# Shaping a nanobody against a Pseudomonas ABM domain

The target was an ABM domain-containing protein from Pseudomonas, possibly just one domain of the full protein.

Target sequence: MLKLAINTIELQAQMDDDLHMEILSLLNRIKRISPHCVKYNLTPNTSSDGWIIKFTWLDTASMRNHFSSESLQALLTLLVSRCSKLYFEETFSTLE

Starting nanobody: QVQLQESGGGLVQAGGSLRLSCAASGIILRLHEMAWYRQTPGKQRERIAIITSGGGAAYVDSVKGRFTISRDDAKNTMYLQMNSLIPEDTAVYYCNLEDDNGNYKEEFWGRGTQVTVSS

Computed backbone of the complex, before any changes:
Amino acid sequence: MLKLAINTIELQAQMDDDLHMEILSLLNRIKRISPHCVKYNLTPNTSSDGWIIKFTWLDTASMRNHFSSESLQALLTLLVSRCSKLYFEETFSTLE
Amino acid sequence: QVQLQESGGGLVQAGGSLRLSCAASGIILRLHEMAWYRQTPGKQRERIAIITSGGGAAYVDSVKGRFTISRDDAKNTMYLQMNSLIPEDTAVYYCNLEDDNGNYKEEFWGRGTQVTVSS
Repeated sequence: MLKLAINTIELQAQMDDDLHMEILSLLNRIKRISPHCVKYNLTPNTSSDGWIIKFTWLDTASMRNHFSSESLQALLTLLVSRCSKLYFEETFSTLE
Repeated sequence: QVQLQESGGGLVQAGGSLRLSCAASGIILRLHEMAWYRQTPGKQRERIAIITSGGGAAYVDSVKGRFTISRDDAKNTMYLQMNSLIPEDTAVYYCNLEDDNGNYKEEFWGRGTQVTVSS
């Protein structure tokens, strides 16, 4: 079984089309410059303005090295300025 | 129409090497996460290696250090270099792309290529 590292960001935002597009653009940029990034997604959470960002990484080292890079700076700046109740989590997933 | 064609299998003695190929038409491999799978009779297909669109790779423990996944973008072809083969590597090998959820595309499975490792 492959064991992947998952970085999850939970947030609350009134998600208009502009904010949604800005977030997706930054997620795509991170994916493009990160060879060990498998995928990303931005999905609604259970609350009315809750959202979940997930990045899936081939290994923990790649995930953690990315946290210290400038590639996340623009995303984090946007999230802090336009979103609230940010929660960060590291988990693992097994691909069957 | 997307078509994936596996080749390069055969009979090899333990300790030997083989290089498998996955040629694609109707899709650009570089834009997708791709994986190699293998299947023995009576068992489900097992994902053994993955390559991301960005070129990163990961392997299950049973093949790590012995197998290398790679991609030639100009030929739209993915490869699996298999070294230090053991009888437990005997299987039919398949390639497929993975969707955004990490699931293979059921409609895209090819015929596979048989690898048989004799002791």

The site ran from helix residue K31, through a loop at S34–C37, into a strand at V38–T43, with M1, L2 and L58 alongside. Nanobody numbering here is sequential along the chain.

All structures and binding changes below were predicted by computer, not observed. Each design put swaps into the incumbent, the best nanobody so far, and only those that beat it were kept.

## 1. E33A

In CDR1, E33 formed a salt bridge with target K31 and rested on target V38. With E33A, the nanobody was predicted to bind more readily, and this became the incumbent.

A33 still touched V38, but the pose shifted. Binder L31 gained a backbone hydrogen bond to target K31, and binder T52 reached target H36 and C37, while binder S53 and D100 lost hydrogen bonds. The closer seating may have outweighed the salt bridge.

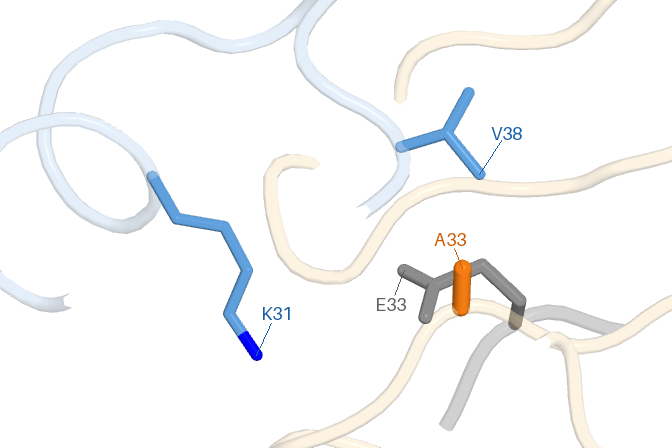
E33A beside target K31 and V38, with the old side chain gray, the new one orange and target residues blue. The close-ups each come from a single predicted structure, whose polar contacts are dashed; some don't hold up in repeat predictions, and the text doesn't count them.

## 2. D100E/N101S

These CDR3 residues grazed the target strand around Y40 and N41. With both swaps applied, modelled binding went down.

Neither replacement held a steady contact. Their lengths may have suited the strand poorly, though the swaps could not be judged separately.

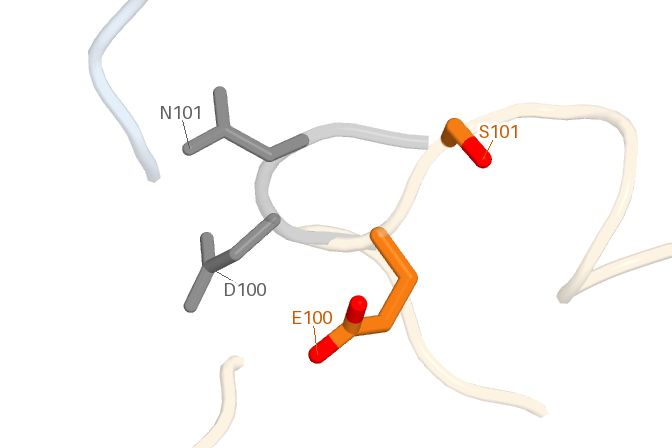
D100E/N101S, with the old binder laid onto the new pose and no target residue close enough to draw.

## 3. Y59P

Y59, in CDR2, only brushed target L2. Relative to the incumbent, Y59P lowered predicted affinity sharply.

No reliable pose emerged. Proline lacks a backbone NH and may have distorted the strand supporting CDR2.

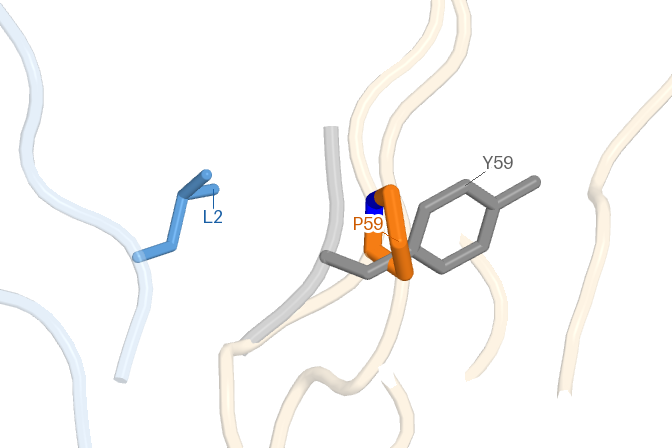
Y59P near target L2.

## 4. G54L

G54, in CDR2, made little contact with target P35. The target was predicted to find the G54L nanobody a tighter partner, making it the new incumbent.

L54 lay against target I33, S34 and P35, probably burying surface that glycine had left open. Binder E98 also gained a salt bridge with target K39, and binder D100 settled against target K31.

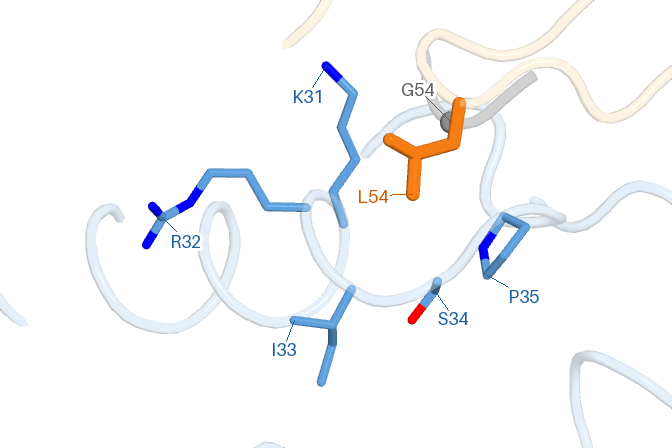
G54L beside target K31 through P35.

## 5. T52V/A58K

In CDR2, T52 hydrogen-bonded to the target's P35 backbone and nestled against P35–V38 and L58; A58 skimmed target L2 and L58. The T52V/A58K form gripped less tightly in the model.

V52 kept only V38 and L58. Binder K58 gained packing and hydrogen bonds to the target's K3 and L58 backbones, but binder E98 lost its salt bridge. Losing threonine's hydroxyl was a plausible, unisolated cause.

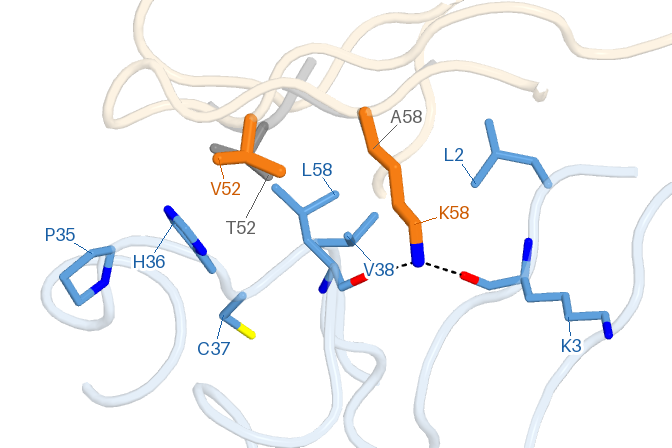
T52V/A58K among target L2, K3, P35–V38 and L58.

## 6. T52Y

This swap changed only T52, the residue tucked against the target's P35–V38 stretch. Predicted binding was severely compromised.

The complex had no convincing pose, suggesting too little room for an aromatic ring.

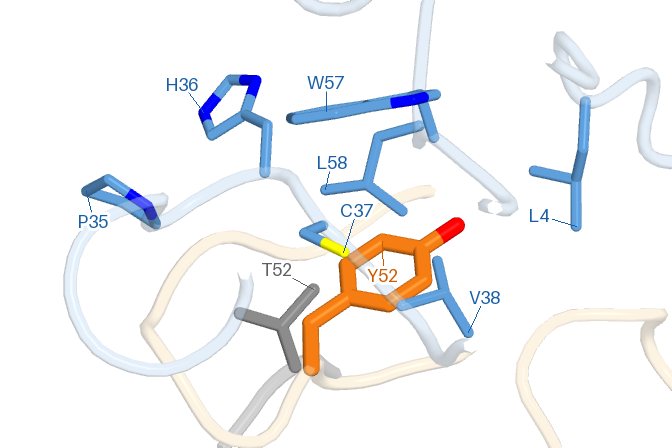
T52Y laid onto the earlier pose, with target L4, P35–V38, W57 and L58.

## 7. L54A

L54 covered target I33, S34 and P35. Carrying L54A, the nanobody was expected to bind less readily.

A54 reached only P35, and binder N101 slipped off target L24 and Y40. Despite a new backbone hydrogen bond from binder G56 to P35, a methyl group apparently covered too little.

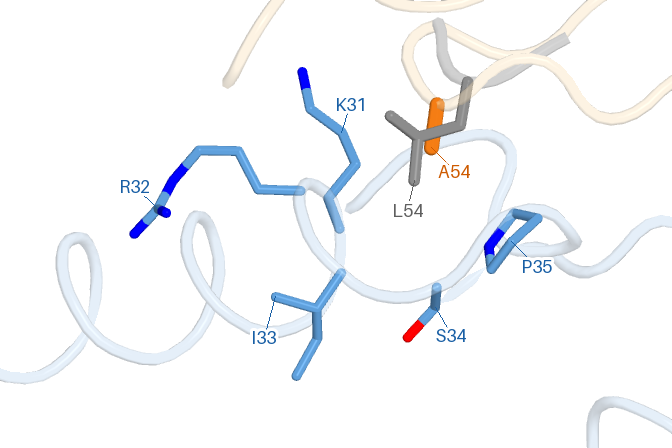
L54A beside target K31 through P35.

## 8. E98W

In CDR3, E98 leaned on target V38 and paired with target K39. With E98W applied, computed binding went down steeply.

W98 touched target L4, V38 and K39 but could not form the salt bridge, and binder L31 lost its hydrogen bond. Lost charge and added bulk probably both mattered.

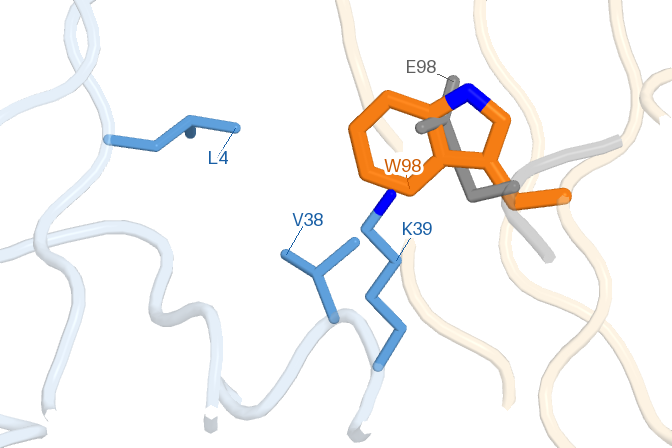
E98W against target L4, V38 and K39.

## 9. T52D/L54F

T52 and L54 together held the target from I33 to V38. The pair of swaps greatly lowered predicted affinity.

No trustworthy pose remained. Burying a charge at 52 or crowding 54 with a ring could each have been responsible.

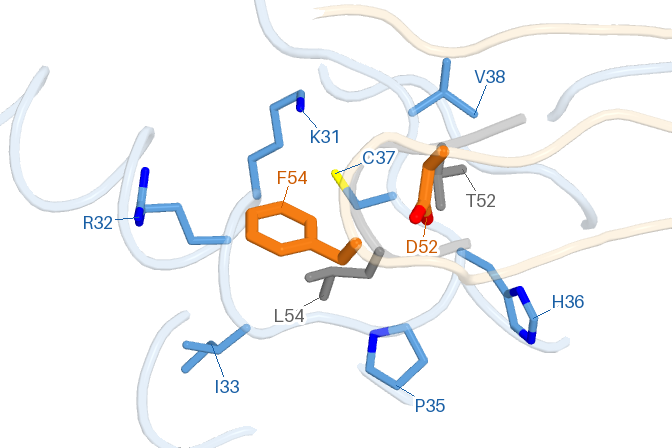
T52D/L54F near target K31–I33 and P35–V38.

## 10. L54Y

Here the leucine lying on target I33–P35 alone became tyrosine. In the model, the target found this a far looser partner.

The nanobody could not be placed with confidence. Given the glycine and alanine results, this spot seemed to want a medium-sized aliphatic side chain.

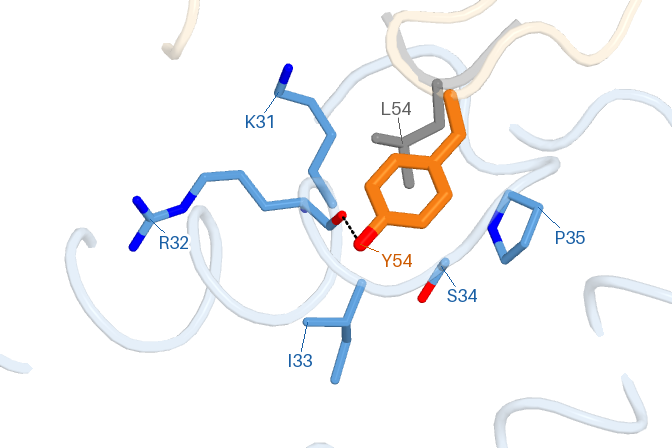
L54Y beside target K31 through P35.

## 11. Y59K

Y59 sat at the interface's edge, just reaching target L2. The Y59K form was predicted to grip less tightly.

K59 grazed L2 too, but CDR3 rearranged: D99 paired with target K31, while E98 lost target V38 and K39. Local contacts did not explain this; tyrosine may have supported the nanobody's own structure.

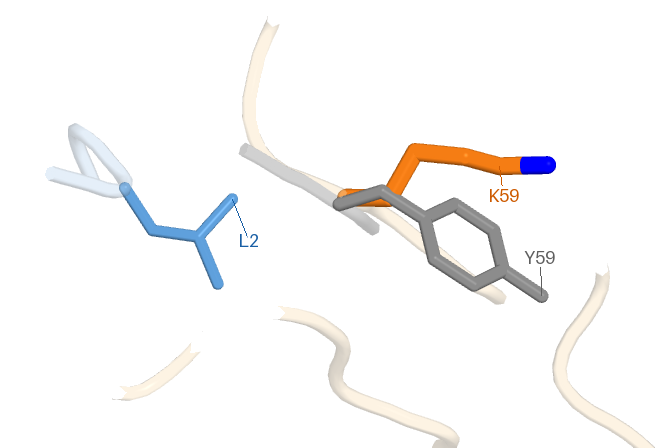
Y59K near target L2.

## 12. L31K

Binder L31, in CDR1, hydrogen-bonded through its backbone to target K31. Modelled binding was compromised by L31K.

The bond survived, but CDR3 rearranged as with Y59K. Added positive charge near the target's lysine may have been unwelcome.

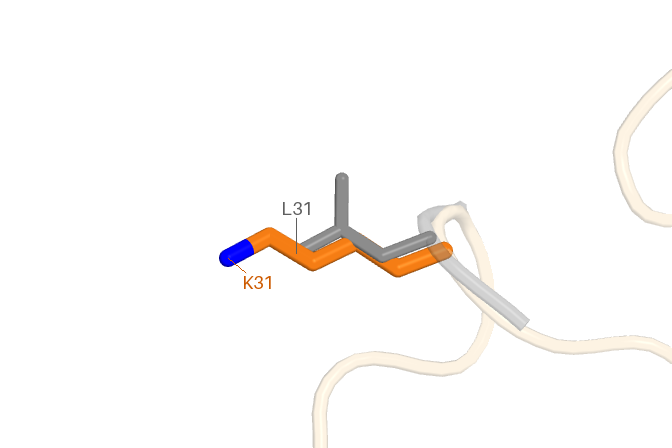
L31K, with no target residue close enough to draw.

## 13. L54F/A57D

L54 rested on target I33–P35, and nearby A57 hardly reached target L58. With both swaps, the nanobody was predicted to bind much less readily.

F54 touched R32 and P35, giving up I33 and S34, while D57 stayed peripheral. Binder E98 again lost its salt bridge. A poorly fitting ring would echo L54Y, but A57D may have contributed.

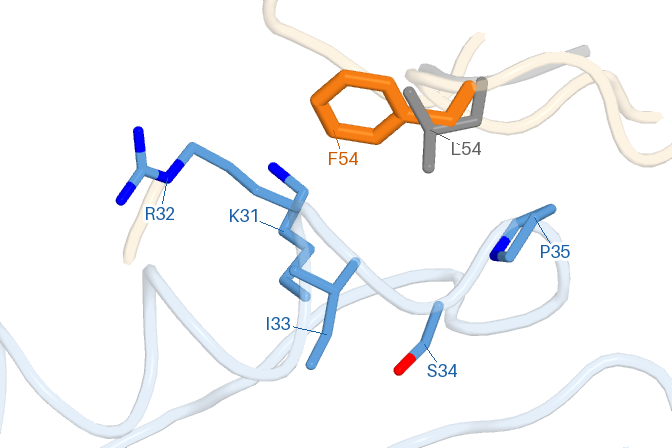
L54F beside target K31 through P35.

## 14. G56A/K105T

G56, in CDR2, lightly touched target P35, H36 and L58; K105, in CDR3, had no steady contact. With these swaps, predicted binding went up, and the design became the incumbent.

A56 packed against H36, T105 still had no steady partner, and binder D100 gained a hydrogen bond to the target's Y40 backbone. The methyl may have filled a gap, but neither swap was tested alone.

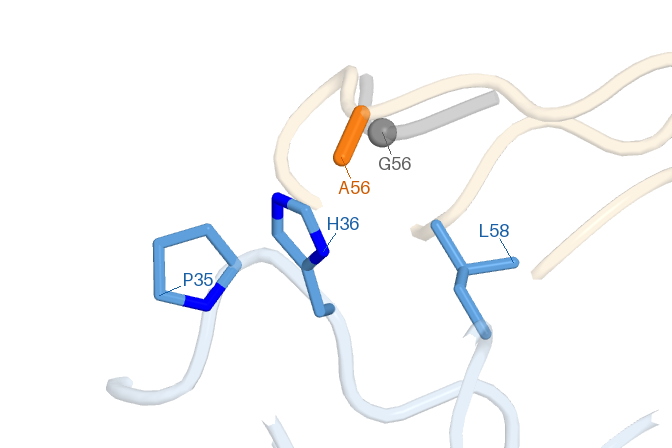
G56A beside target P35, H36 and L58.

## 15. D100S

D100 now touched target K31 and Y40, salt-bridging the first and hydrogen-bonding to the second's backbone. D100S lowered computed affinity substantially.

S100 merely skimmed target K39 and N41. Binder E98 lost its salt bridge and N101 its hydrogen bonds to the target's Y40 and L42 backbones, suggesting that aspartate anchored the whole loop.

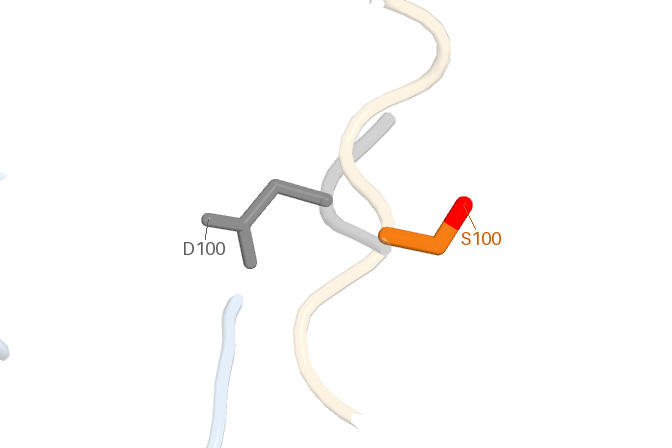
D100S, with the old binder laid onto the new pose and no target residue close enough to draw.

## 16. S53K/A56R

In CDR2, S53 brushed target K31 and A56 rested on target H36. The target was predicted to find this design a much looser partner.

No dependable pose was found. Long, positive side chains may have crowded the loop or been repelled by target K31 and R32.

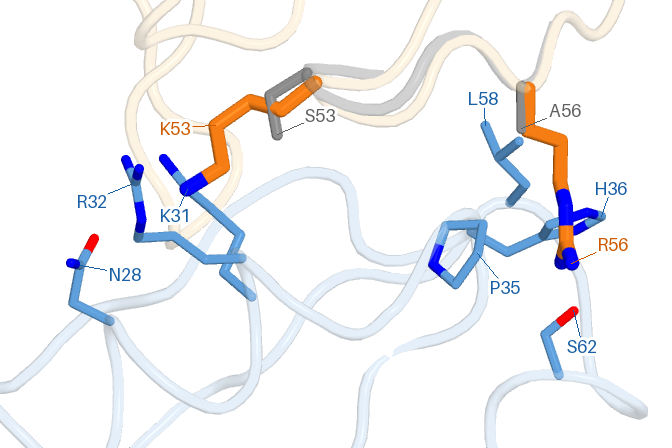
S53K/A56R laid onto the earlier pose, with target residues including K31, R32, P35 and H36.

## 17. A57T/D100Q

A57 grazed target L58, while D100 linked target K31 and Y40. The A57T/D100Q form gripped less tightly in the model.

T57 remained marginal, Q100 only brushed target K39 and N41, and binder E98 lost its salt bridge. The resemblance to D100S pointed toward the missing aspartate, without clearing A57T.

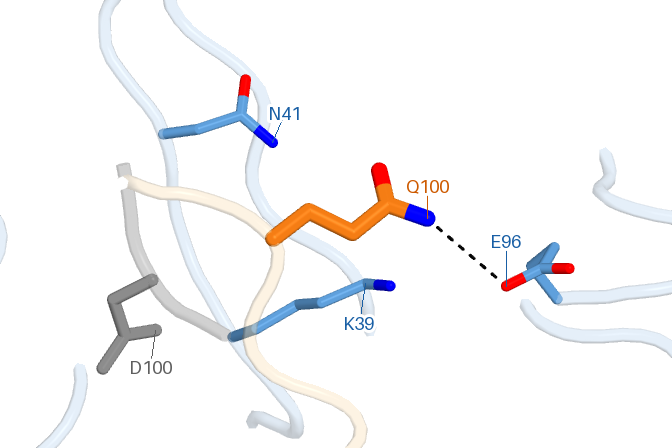
D100Q near target K39, N41 and E96, with the old binder laid onto the new pose.

## 18. T52I

T52 still sat against target P35–V38 and L58, bonded to the P35 backbone. Predicted binding was heavily compromised by T52I.

No credible pose formed. Isoleucine branches like threonine but is larger and lacks the hydroxyl, so size and hydrogen bonding likely both counted.

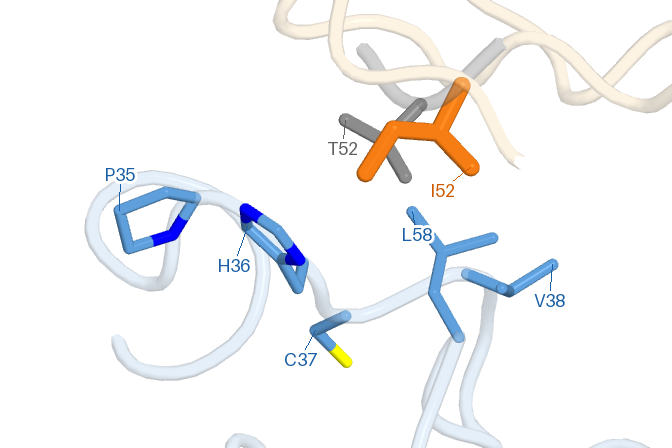
T52I against target P35–V38 and L58.

## 19. T52R/S53T

T52 held the target's P35 loop, and neighboring S53 just reached target K31. With both swapped, the nanobody was expected to bind far less readily.

Again the pose was unresolved. Arginine was probably too large for position 52, though the effect of S53T was unknown.

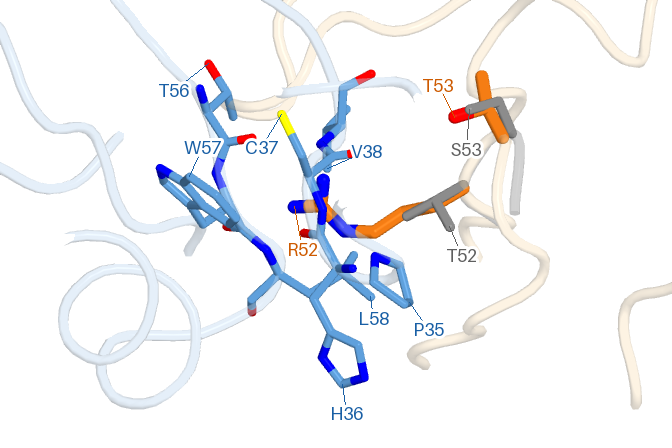
T52R/S53T laid onto the earlier pose, with target P35–V38 and T56–L58.

## What this target wants

The best nanobody was design 14, carrying E33A/G54L/G56A/K105T. Its predicted binding was far better than the start's, with moderate confidence in the interface.

Final sequence: QVQLQESGGGLVQAGGSLRLSCAASGIILRLHAMAWYRQTPGKQRERIAIITSLGAAAYVDSVKGRFTISRDDAKNTMYLQMNSLIPEDTAVYYCNLEDDNGNYTEEFWGRGTQVTVSS

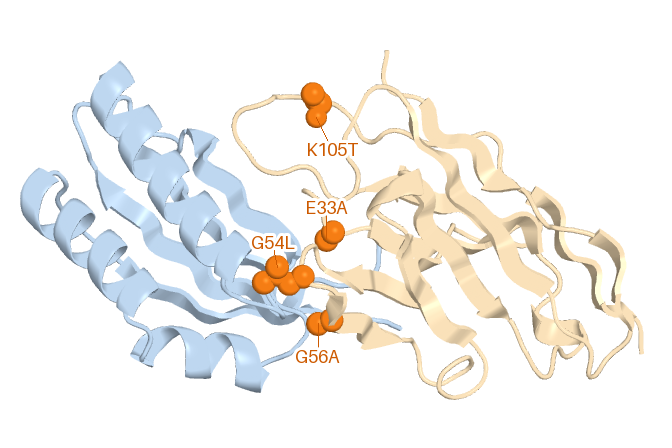
The final complex, with the target pale blue, the binder pale orange and side chains differing from the start as orange spheres.

The predictions favored a snug CDR2 around the target's P35 loop: small, hydroxyl-bearing threonine at 52, leucine at 54 to cover target I33–P35, and possibly alanine at 56 against target H36. Alanine at binder position 33 suited target V38. Binder R47, I50 and V60 covered target L2 but were never varied.

In CDR3, the predictions favored acidic residues facing the target's lysines, E98 with K39 and D100 with K31, while N101 bonded to the strand's backbone. They also favored keeping binder L31 and Y59.

They argued against bulk or charge at 52, aromatic or tiny residues at 54, proline at 59, and removing either CDR3 anchor's charge. Every design that introduced lysine or arginine also fared worse, though often alongside another swap.